# Side-chain swaps in a nanobody against a Burkholderia DNA cytosine methyltransferase

The starting design is a 124-residue nanobody (VHH) that sits against strands, loops and a helical segment of a DNA cytosine methyltransferase from Burkholderia. All structures and binding effects described here are computed predictions, and none has been measured.

The target, possibly one domain of the enzyme: MAGVRWLYHPDDKHLPTSERRPHPNYPTRRQDQAEALEFVRLLMDAPVERIAIENPVSVISSHIRKPDQVIQPWQFGHGETKATCLWLKNLPALVPTCIVSGREARVHMMPPGPDRWKERSRTYSGIAEAMGAQWGTTAEFTPNTFLSVSTDRGVF

The starting design: EVQLVESGGGLVRAGGSLRLSCAASLRFSTYRGSFMGWFRQDPGKEREFVAAILLSNDGTSYPDSVKGRFTISKDNARNAVYLQMNNLKPEDTAVYYCAVIENTTTDGVPLDYWGQGTQVTVSS

A model of the two together, with the target as the first chain:
Amino acid sequence: MAGVRWLYHPDDKHLPTSERRPHPNYPTRRQDQAEALEFVRLLMDAPVERIAIENPVSVISSHIRKPDQVIQPWQFGHGETKATCLWLKNLPALVPTCIVSGREARVHMMPPGPDRWKERSRTYSGIAEAMGAQWGTTAEFTPNTFLSVSTDRGVF
Amino acid sequence: EVQLVESGGGLVRAGGSLRLSCAASLRFSTYRGSFMGWFRQDPGKEREFVAAILLSNDGTSYPDSVKGRFTISKDNARNAVYLQMNNLKPEDTAVYYCAVIENTTTDGVPLDYWGQGTQVTVSS
Repeated sequence: MAGVRWLYHPDDKHLPTSERRPHPNYPTRRQDQAEALEFVRLLMDAPVERIAIENPVSVISSHIRKPDQVIQPWQFGHGETKATCLWLKNLPALVPTCIVSGREARVHMMPPGPDRWKERSRTYSGIAEAMGAQWGTTAEFTPNTFLSVSTDRGVF
Repeated sequence: EVQLVESGGGLVRAGGSLRLSCAASLRFSTYRGSFMGWFRQDPGKEREFVAAILLSNDGTSYPDSVKGRFTISKDNARNAVYLQMNNLKPEDTAVYYCAVIENTTTDGVPLDYWGQGTQVTVSS
């Protein structure tokens, strides 16, 4: 998994993960990931009628649960690949709106750092439009009725 | 592995109708977000999206160029998907492909399967 290679000292690959030292350049990364996973759990359990949680491929599925849907930008009019996981409460799966060719992978080989989360969290207008049209308008996004969150903060 | 066979293409005059069928070797996937679709392609051009239907429910999507004229549907008992094409125009002439995009429950890339295509020709 892309997020795992930055958690541990590269010289400790032959050891069980429980015995590996923190990565020398990212010493708090393991704690940061654990805290981010707890935040995702809190979002999933929020007292809100409809929830959409979005994150690129990450350890969320193995540590919490499998996504309800995986989408790609090329299903929504963008000529890129970026497998994007959705965890959904009381929302229908998104229907692809515009399937295109010209698929280019970009983001998951970036090292951790202040800029990775920005690149991983880049918004695709076609996906946002599909969510608005199929799940409702942004006016329906209120604290008690609808929660939509991208959790890609560069720590997964 | 899913195998897809299209049928129902042919020659029709403008304003006419055709119904395409796609028989799948496996039953429709129940994975959320898995879908079947119809695409079309002129020689030397990229494939163009025509219609999609979610396999978990009946959610459908069409581009503006065919909306109101084309209808995608599925028949779980026959393991088939259909494209009803009405008010056909010469611009609709193309090879039509059926596809399945299988959303997995893992964090992987969806698997896609394509048929061999069926020719639709709309004469003036």

Residues are numbered sequentially along each chain, without an antibody numbering scheme. In the binder's first complementarity-determining region (CDR1), Phe35 lies against target Gln75, Pro96 and Ile99. Framework residues Phe39 and Phe49 also meet target Ile99, with Phe49 extending to Cys98. In CDR2, Leu54 covers target Ala93 and Val95, and Ser61 hydrogen-bonds to the backbone of target Pro96. In CDR3, Ile101 rests on target Trp74, and Asn103 hydrogen-bonds to the backbone of target Val70.

Each design is made from, and compared with, the best one so far, called the parent sequence.

## 1. G108L

Leucine replaces CDR3 Gly108, which only grazes target Ala83. The design scores below the parent sequence and is set aside. It has no reliable pose, so there are no new contacts to explain why leucine fares poorly in this background.

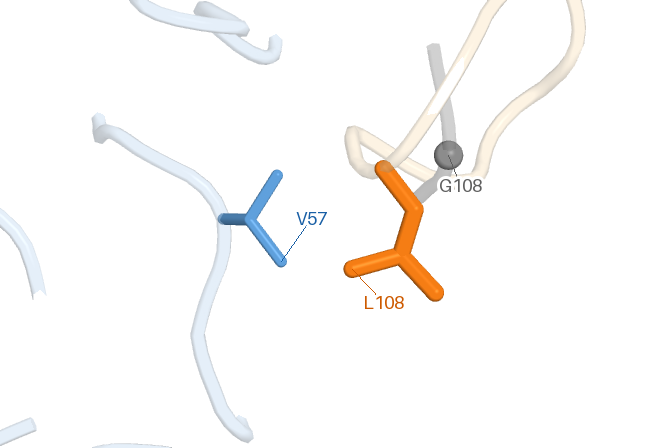
G108L near target Val57, laid onto the earlier design's pose, with the old side chain gray, the new one orange and target residues blue. The close-ups each come from a single predicted structure, whose polar contacts are dashed; a bond that most other predictions lack is treated as absent in the text.

## 2. S61M and V109I

Binder Ser61, hydrogen-bonded to the backbone of target Pro96, becomes methionine, while Val109, which has no steady target contact, becomes isoleucine. Predicted binding is reduced, and neither swap is kept. The binder's placement is uncertain. Losing the serine hydroxyl is a plausible cause, although V109I may contribute.

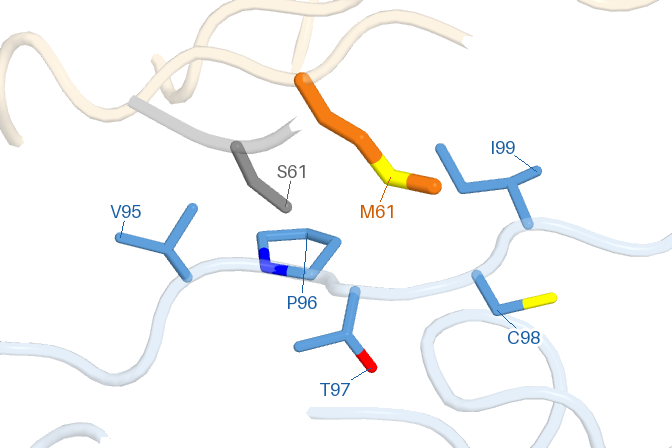
S61M beside the target stretch from Val95 to Ile99.

## 3. G33A and S61D

Alanine replaces CDR1 Gly33, which brushes target Gln69, and aspartate replaces binder Ser61, the partner of target Pro96. The modelled interaction gets much weaker, and the parent sequence stands. No dependable pose emerges. A charged aspartate cannot donate a hydrogen bond to a backbone carbonyl as serine can, which may matter, but the two swaps cannot be separated.

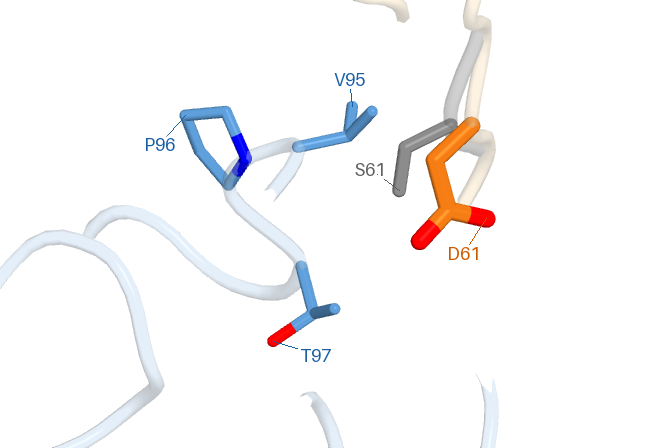
S61D laid onto the earlier design's pose, with target Val95, Pro96 and Thr97.

## 4. L54Y and N103D

Binder Leu54, lying over target Ala93 and Val95, becomes tyrosine. Binder Asn103, bonded to the backbone of target Val70, becomes aspartate. The pair is predicted to destabilize the complex greatly and is dropped. Without a trustworthy pose, the reasons are conjecture: tyrosine may be too bulky, and aspartate lacks the donor group of an amide.

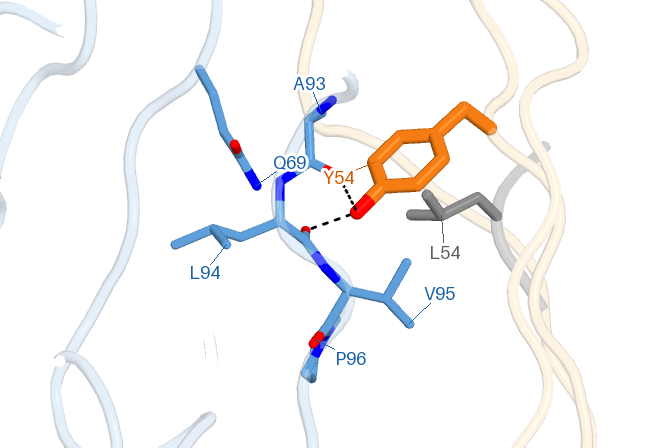
L54Y with target Gln69 and Ala93 to Pro96.

## 5. P110T and D112E

In CDR3, Pro110 becomes threonine and Asp112 becomes glutamate. The old residues make only glancing contact with target Gln72 and Arg103, respectively. Predicted binding is improved, and both swaps enter the parent sequence.

Thr110 still only skims Gln72, but Glu112 forms a salt bridge with target Arg103. Glutamate's extra methylene probably brings its carboxylate within reach of the positive charge, although a contribution from P110T cannot be excluded.

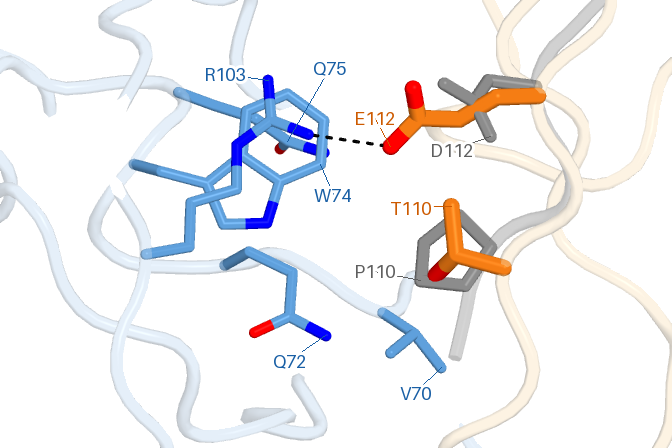
P110T and D112E with target Gln72, Trp74, Gln75 and Arg103.

## 6. F35W and L54Y

Tryptophan replaces binder Phe35, seated against target Gln75, Pro96 and Ile99, and tyrosine replaces Leu54, over target Ala93 and Val95. This design scores far below the parent sequence and is discarded. It cannot be placed with confidence. Both swaps enlarge side chains already in contact with the target, so crowding at either site is plausible.

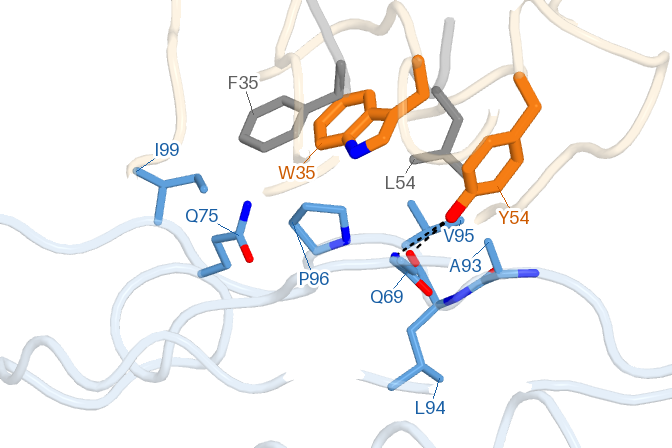
F35W and L54Y with target Gln75, Ala93, Val95, Pro96 and Ile99.

## 7. R32K and S61Y

CDR1 Arg32, which lies along target Asp68, Gln69 and Ala93 and hydrogen-bonds to the Leu91 backbone, becomes lysine. Binder Ser61, bonded to target Pro96, becomes tyrosine. Predicted binding is sharply reduced, leaving the parent sequence in place. The new contacts are uncertain. Lysine keeps the charge but not arginine's broad hydrogen-bonding group, and tyrosine holds its hydroxyl much farther out than serine; either could be responsible.

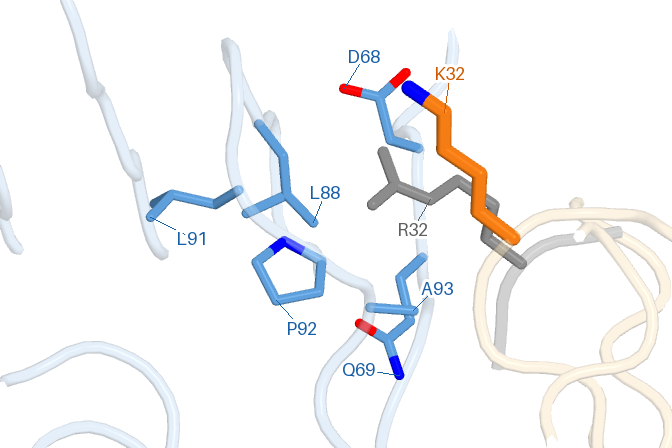
R32K with target Asp68, Gln69, Leu91 and Ala93.

## 8. F35S

Serine replaces binder Phe35, removing the ring that meets target Gln75, Pro96 and Ile99. The modelled interaction gets far weaker, and phenylalanine stays. Although no clear pose results, this single swap shows that the position matters. The ring probably covers nonpolar surface on Pro96 and Ile99 that a small polar side chain cannot.

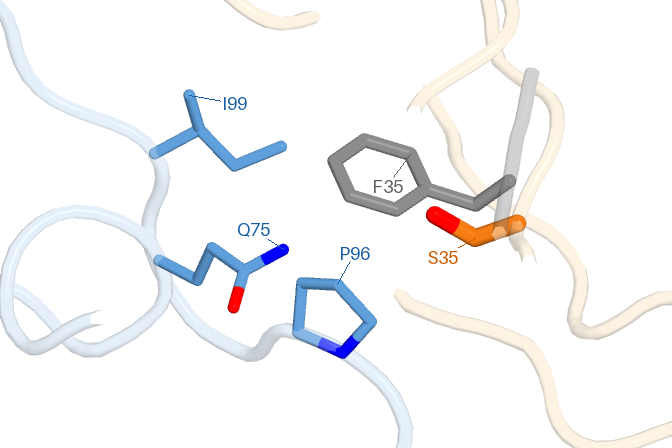
F35S laid onto the earlier design's pose, with target Gln75, Pro96 and Ile99.

## 9. L54W

Binder Leu54, in contact with target Ala93 and Val95, becomes tryptophan. The swap is predicted to destabilize the complex severely and is rejected. The binder finds no convincing placement. Since tryptophan is also hydrophobic, the likely difficulty is fitting its large, rigid rings against this target loop.

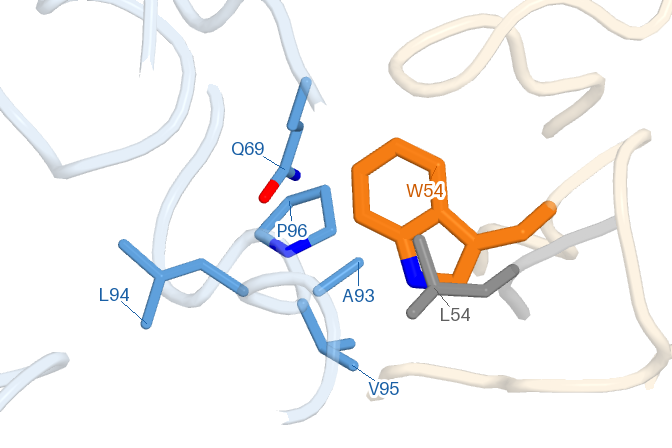
L54W with target Gln69 and Ala93 to Pro96.

## 10. T60S

CDR2 Thr60, in marginal contact with target Val95, loses a methyl group to become serine. The design scores above the parent sequence and replaces it. Ser60 touches Val95 just as lightly, so the contacts at this position do not explain the gain.

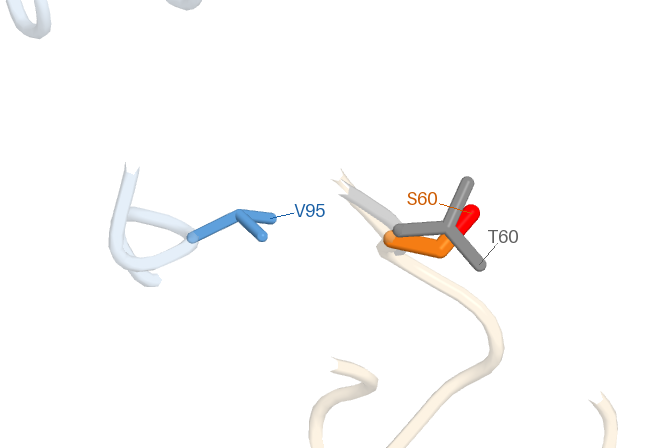
T60S beside target Val95.

## 11. L54V

Valine shortens binder Leu54, which spans target Ala93 and Val95. Predicted binding is reduced, so leucine is retained. Val54 meets Val95 but no longer Ala93, and binder Arg32 loses its contact with target Pro67 and its backbone hydrogen bond to Val70. The shorter side chain may cover the loop less well and alter how CDR1 sits.

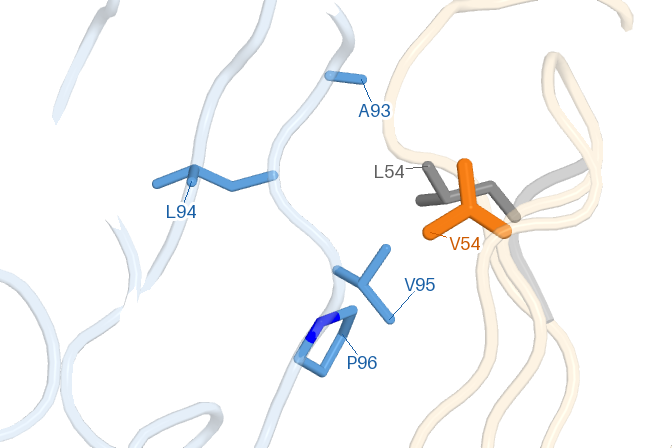
L54V with target Ala93, Leu94, Val95 and Pro96.

## 12. S60N

Asparagine replaces binder Ser60, which lightly brushes target Val95. Predicted binding is essentially unchanged, and the parent sequence keeps serine. Asn60 makes the same faint contact, suggesting that its amide finds no useful partner.

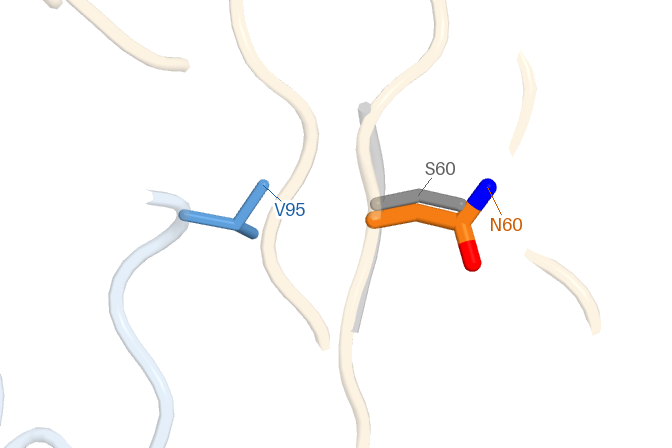
S60N beside target Val95.

## 13. R32N and L54Y

In the current parent sequence, binder Arg32 lies along target Pro67, Asp68 and Gln69, with a backbone-to-backbone hydrogen bond to Val70. It becomes asparagine, while binder Leu54, over target Ala93 and Val95, becomes tyrosine. The modelled interaction gets much weaker, and both swaps are dropped. The pose is unresolved. Every design with an aromatic residue at position 54 has fared badly, which casts suspicion on tyrosine, though shortening Arg32 may also hurt.

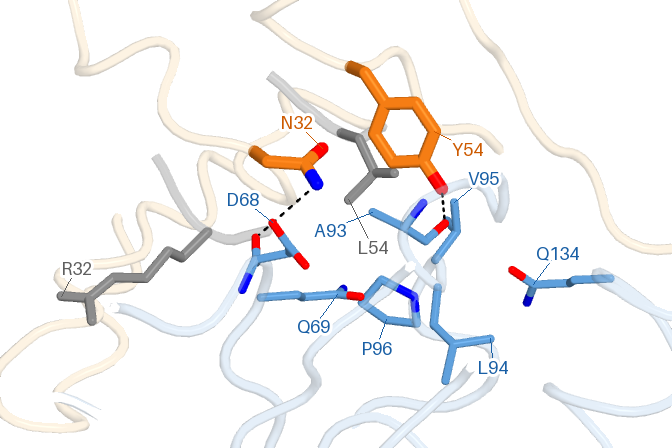
R32N and L54Y with target Asp68, Gln69, Ala93 and Val95.

## 14. D107L

Leucine replaces CDR3 Asp107, which rests against target Val57 and Pro67 and hydrogen-bonds to the target's own Ser61. The design scores far below the parent sequence and is not kept.

Leu107 has no steady target contact, and binder Arg32 loses its hold on target Pro67 and Val70. Despite the nonpolar neighbours, aspartate's hydrogen bond may be what holds this part of CDR3 in place.

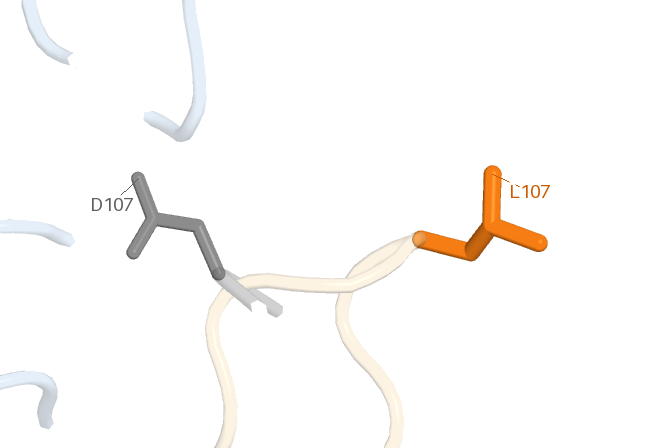
D107L with the old binder laid onto the new pose and no target residue close enough to draw.

## 15. F35E and L54M

Glutamate replaces binder Phe35, against target Gln75, Pro96 and Ile99, and methionine replaces Leu54, against target Ala93 and Val95. Predicted binding is greatly reduced, and neither swap carries forward. No reliable geometry is available. A charge on a largely nonpolar patch is the likelier cause, given the cost of losing the ring in F35S, but methionine's own effect is unknown.

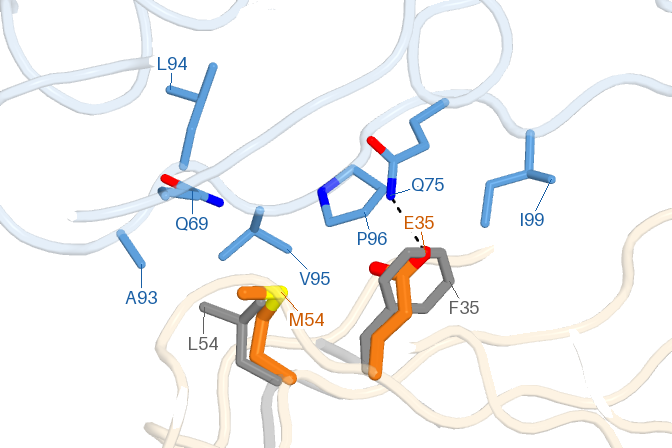
F35E and L54M with target Gln75, Ala93, Val95, Pro96 and Ile99.

## 16. E112I

Binder Glu112, salt-bridged to target Arg103, becomes isoleucine. This swap is predicted to destabilize the complex strongly, so glutamate remains.

Ile112 lies against target Trp74, but the salt bridge is gone. Binder Arg32 also trades its contacts with target Pro67 and Val70 for a hydrogen bond to the Leu91 backbone. Nonpolar contact apparently cannot make up for the lost charge pair.

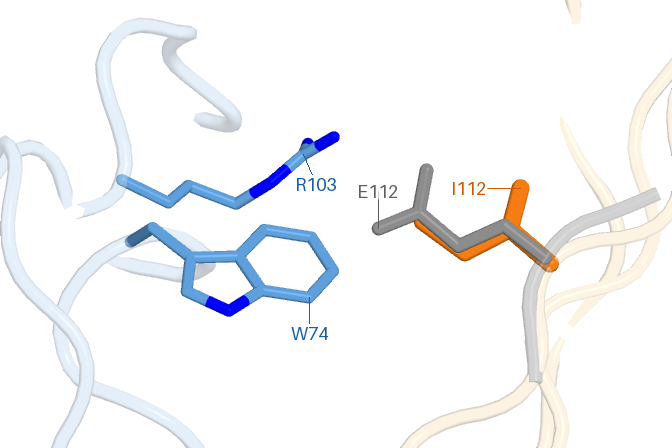
E112I with target Trp74 and Arg103.

## 17. N57D and G108L

CDR2 Asn57, which has no steady target contact, becomes aspartate. Binder Gly108, now skimming target Val57, Val70, Gln72 and Ala83, becomes leucine. The modelled interaction gets stronger, and both swaps join the parent sequence.

Leu108 nestles against target Val57, Pro67 and Cys85, while binder Asp57 meets target Ala93, which Leu54 no longer contacts. Binder Arg32 leaves target Pro67 and Val70 for Ala93 and the Leu91 backbone, and binder Asn103 gains a hydrogen bond to target Gln75.

Covering a nonpolar patch with leucine plausibly helps, yet G108L alone lowers predicted binding in design 1. Its effect may depend on N57D or on the swaps accepted since, or N57D may supply the gain itself.

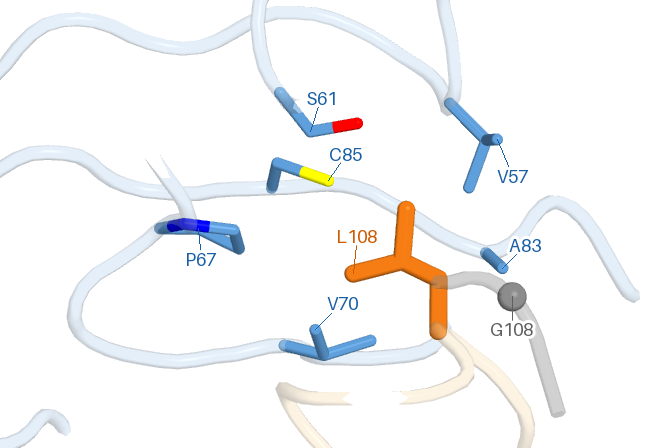
G108L with target Val57, Pro67, Val70, Ala83 and Cys85.

## 18. F35S and S61K

Serine replaces binder Phe35, against target Gln75, Pro96 and Ile99, and lysine replaces binder Ser61, bonded to the Pro96 backbone. The design scores far below the parent sequence, which is retained. Its pose is indeterminate. F35S alone causes a large predicted loss in design 8 and could account for this one, leaving lysine's share unclear.

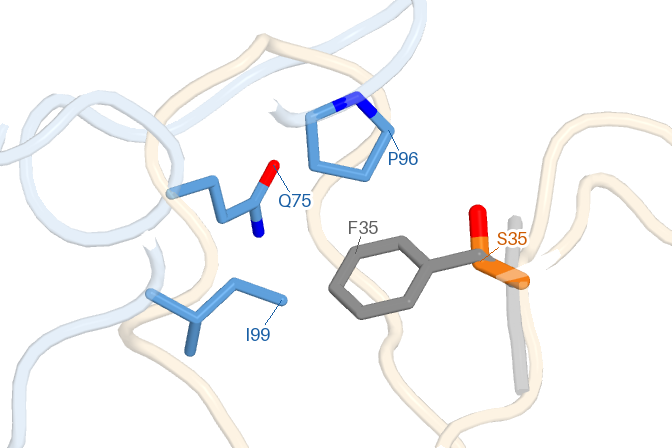
F35S laid onto the earlier design's pose, with target Gln75, Pro96 and Ile99.

## The resulting design and what the target favors

Design 17 is the best overall and scores far above the starting design, with a confidently predicted interface. It carries N57D, T60S, G108L, P110T and D112E.

Its sequence: EVQLVESGGGLVRAGGSLRLSCAASLRFSTYRGSFMGWFRQDPGKEREFVAAILLSDDGSSYPDSVKGRFTISKDNARNAVYLQMNNLKPEDTAVYYCAVIENTTTDLVTLEYWGQGTQVTVSS

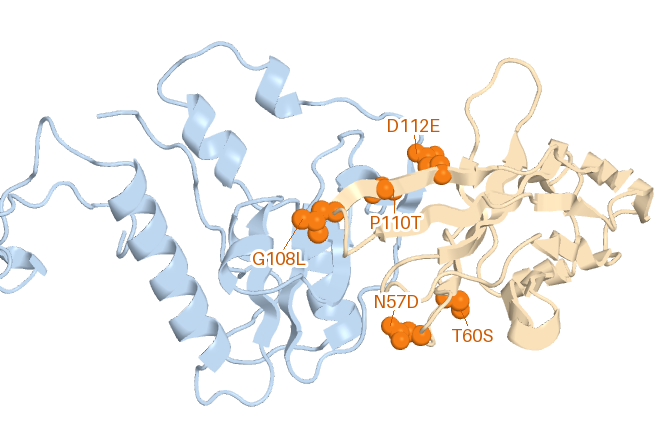
The whole final complex, with the target pale blue, the binder pale orange and side chains that differ from the start as orange spheres.

The predictions favor an aromatic cluster of binder Phe35, Phe39 and Phe49 around target Ile99, although only Phe35 is tested by swaps. They also favor a medium-sized aliphatic residue, leucine, at binder position 54 beside target Val95. CDR3 extends the nonpolar contact, with Ile101 on target Trp74 and, in the final background, Leu108 on target Val57, Pro67 and Cys85.

Among polar binder residues, single swaps best support Glu112, paired with target Arg103, and Asp107, although the latter is not among the final design's main contacts. Binder Ser61 and Arg32, which hydrogen-bond to the target backbone, also appear worth keeping, but are only ever changed alongside other residues. Further hydrogen bonds join binder Glu46 to target Ser101, binder Asn103 to target Gln75, and binder Thr110 to target Gln72. At binder position 60, serine and asparagine do about equally well.

The predictions argue against small or charged residues at binder position 35, aromatic or shorter ones at 54, bulky or charged ones at 61, and hydrophobic replacements for the acids at 107 and 112. Overall, they favor closely sized nonpolar side chains supported by polar groups that can reach a specific partner on the target.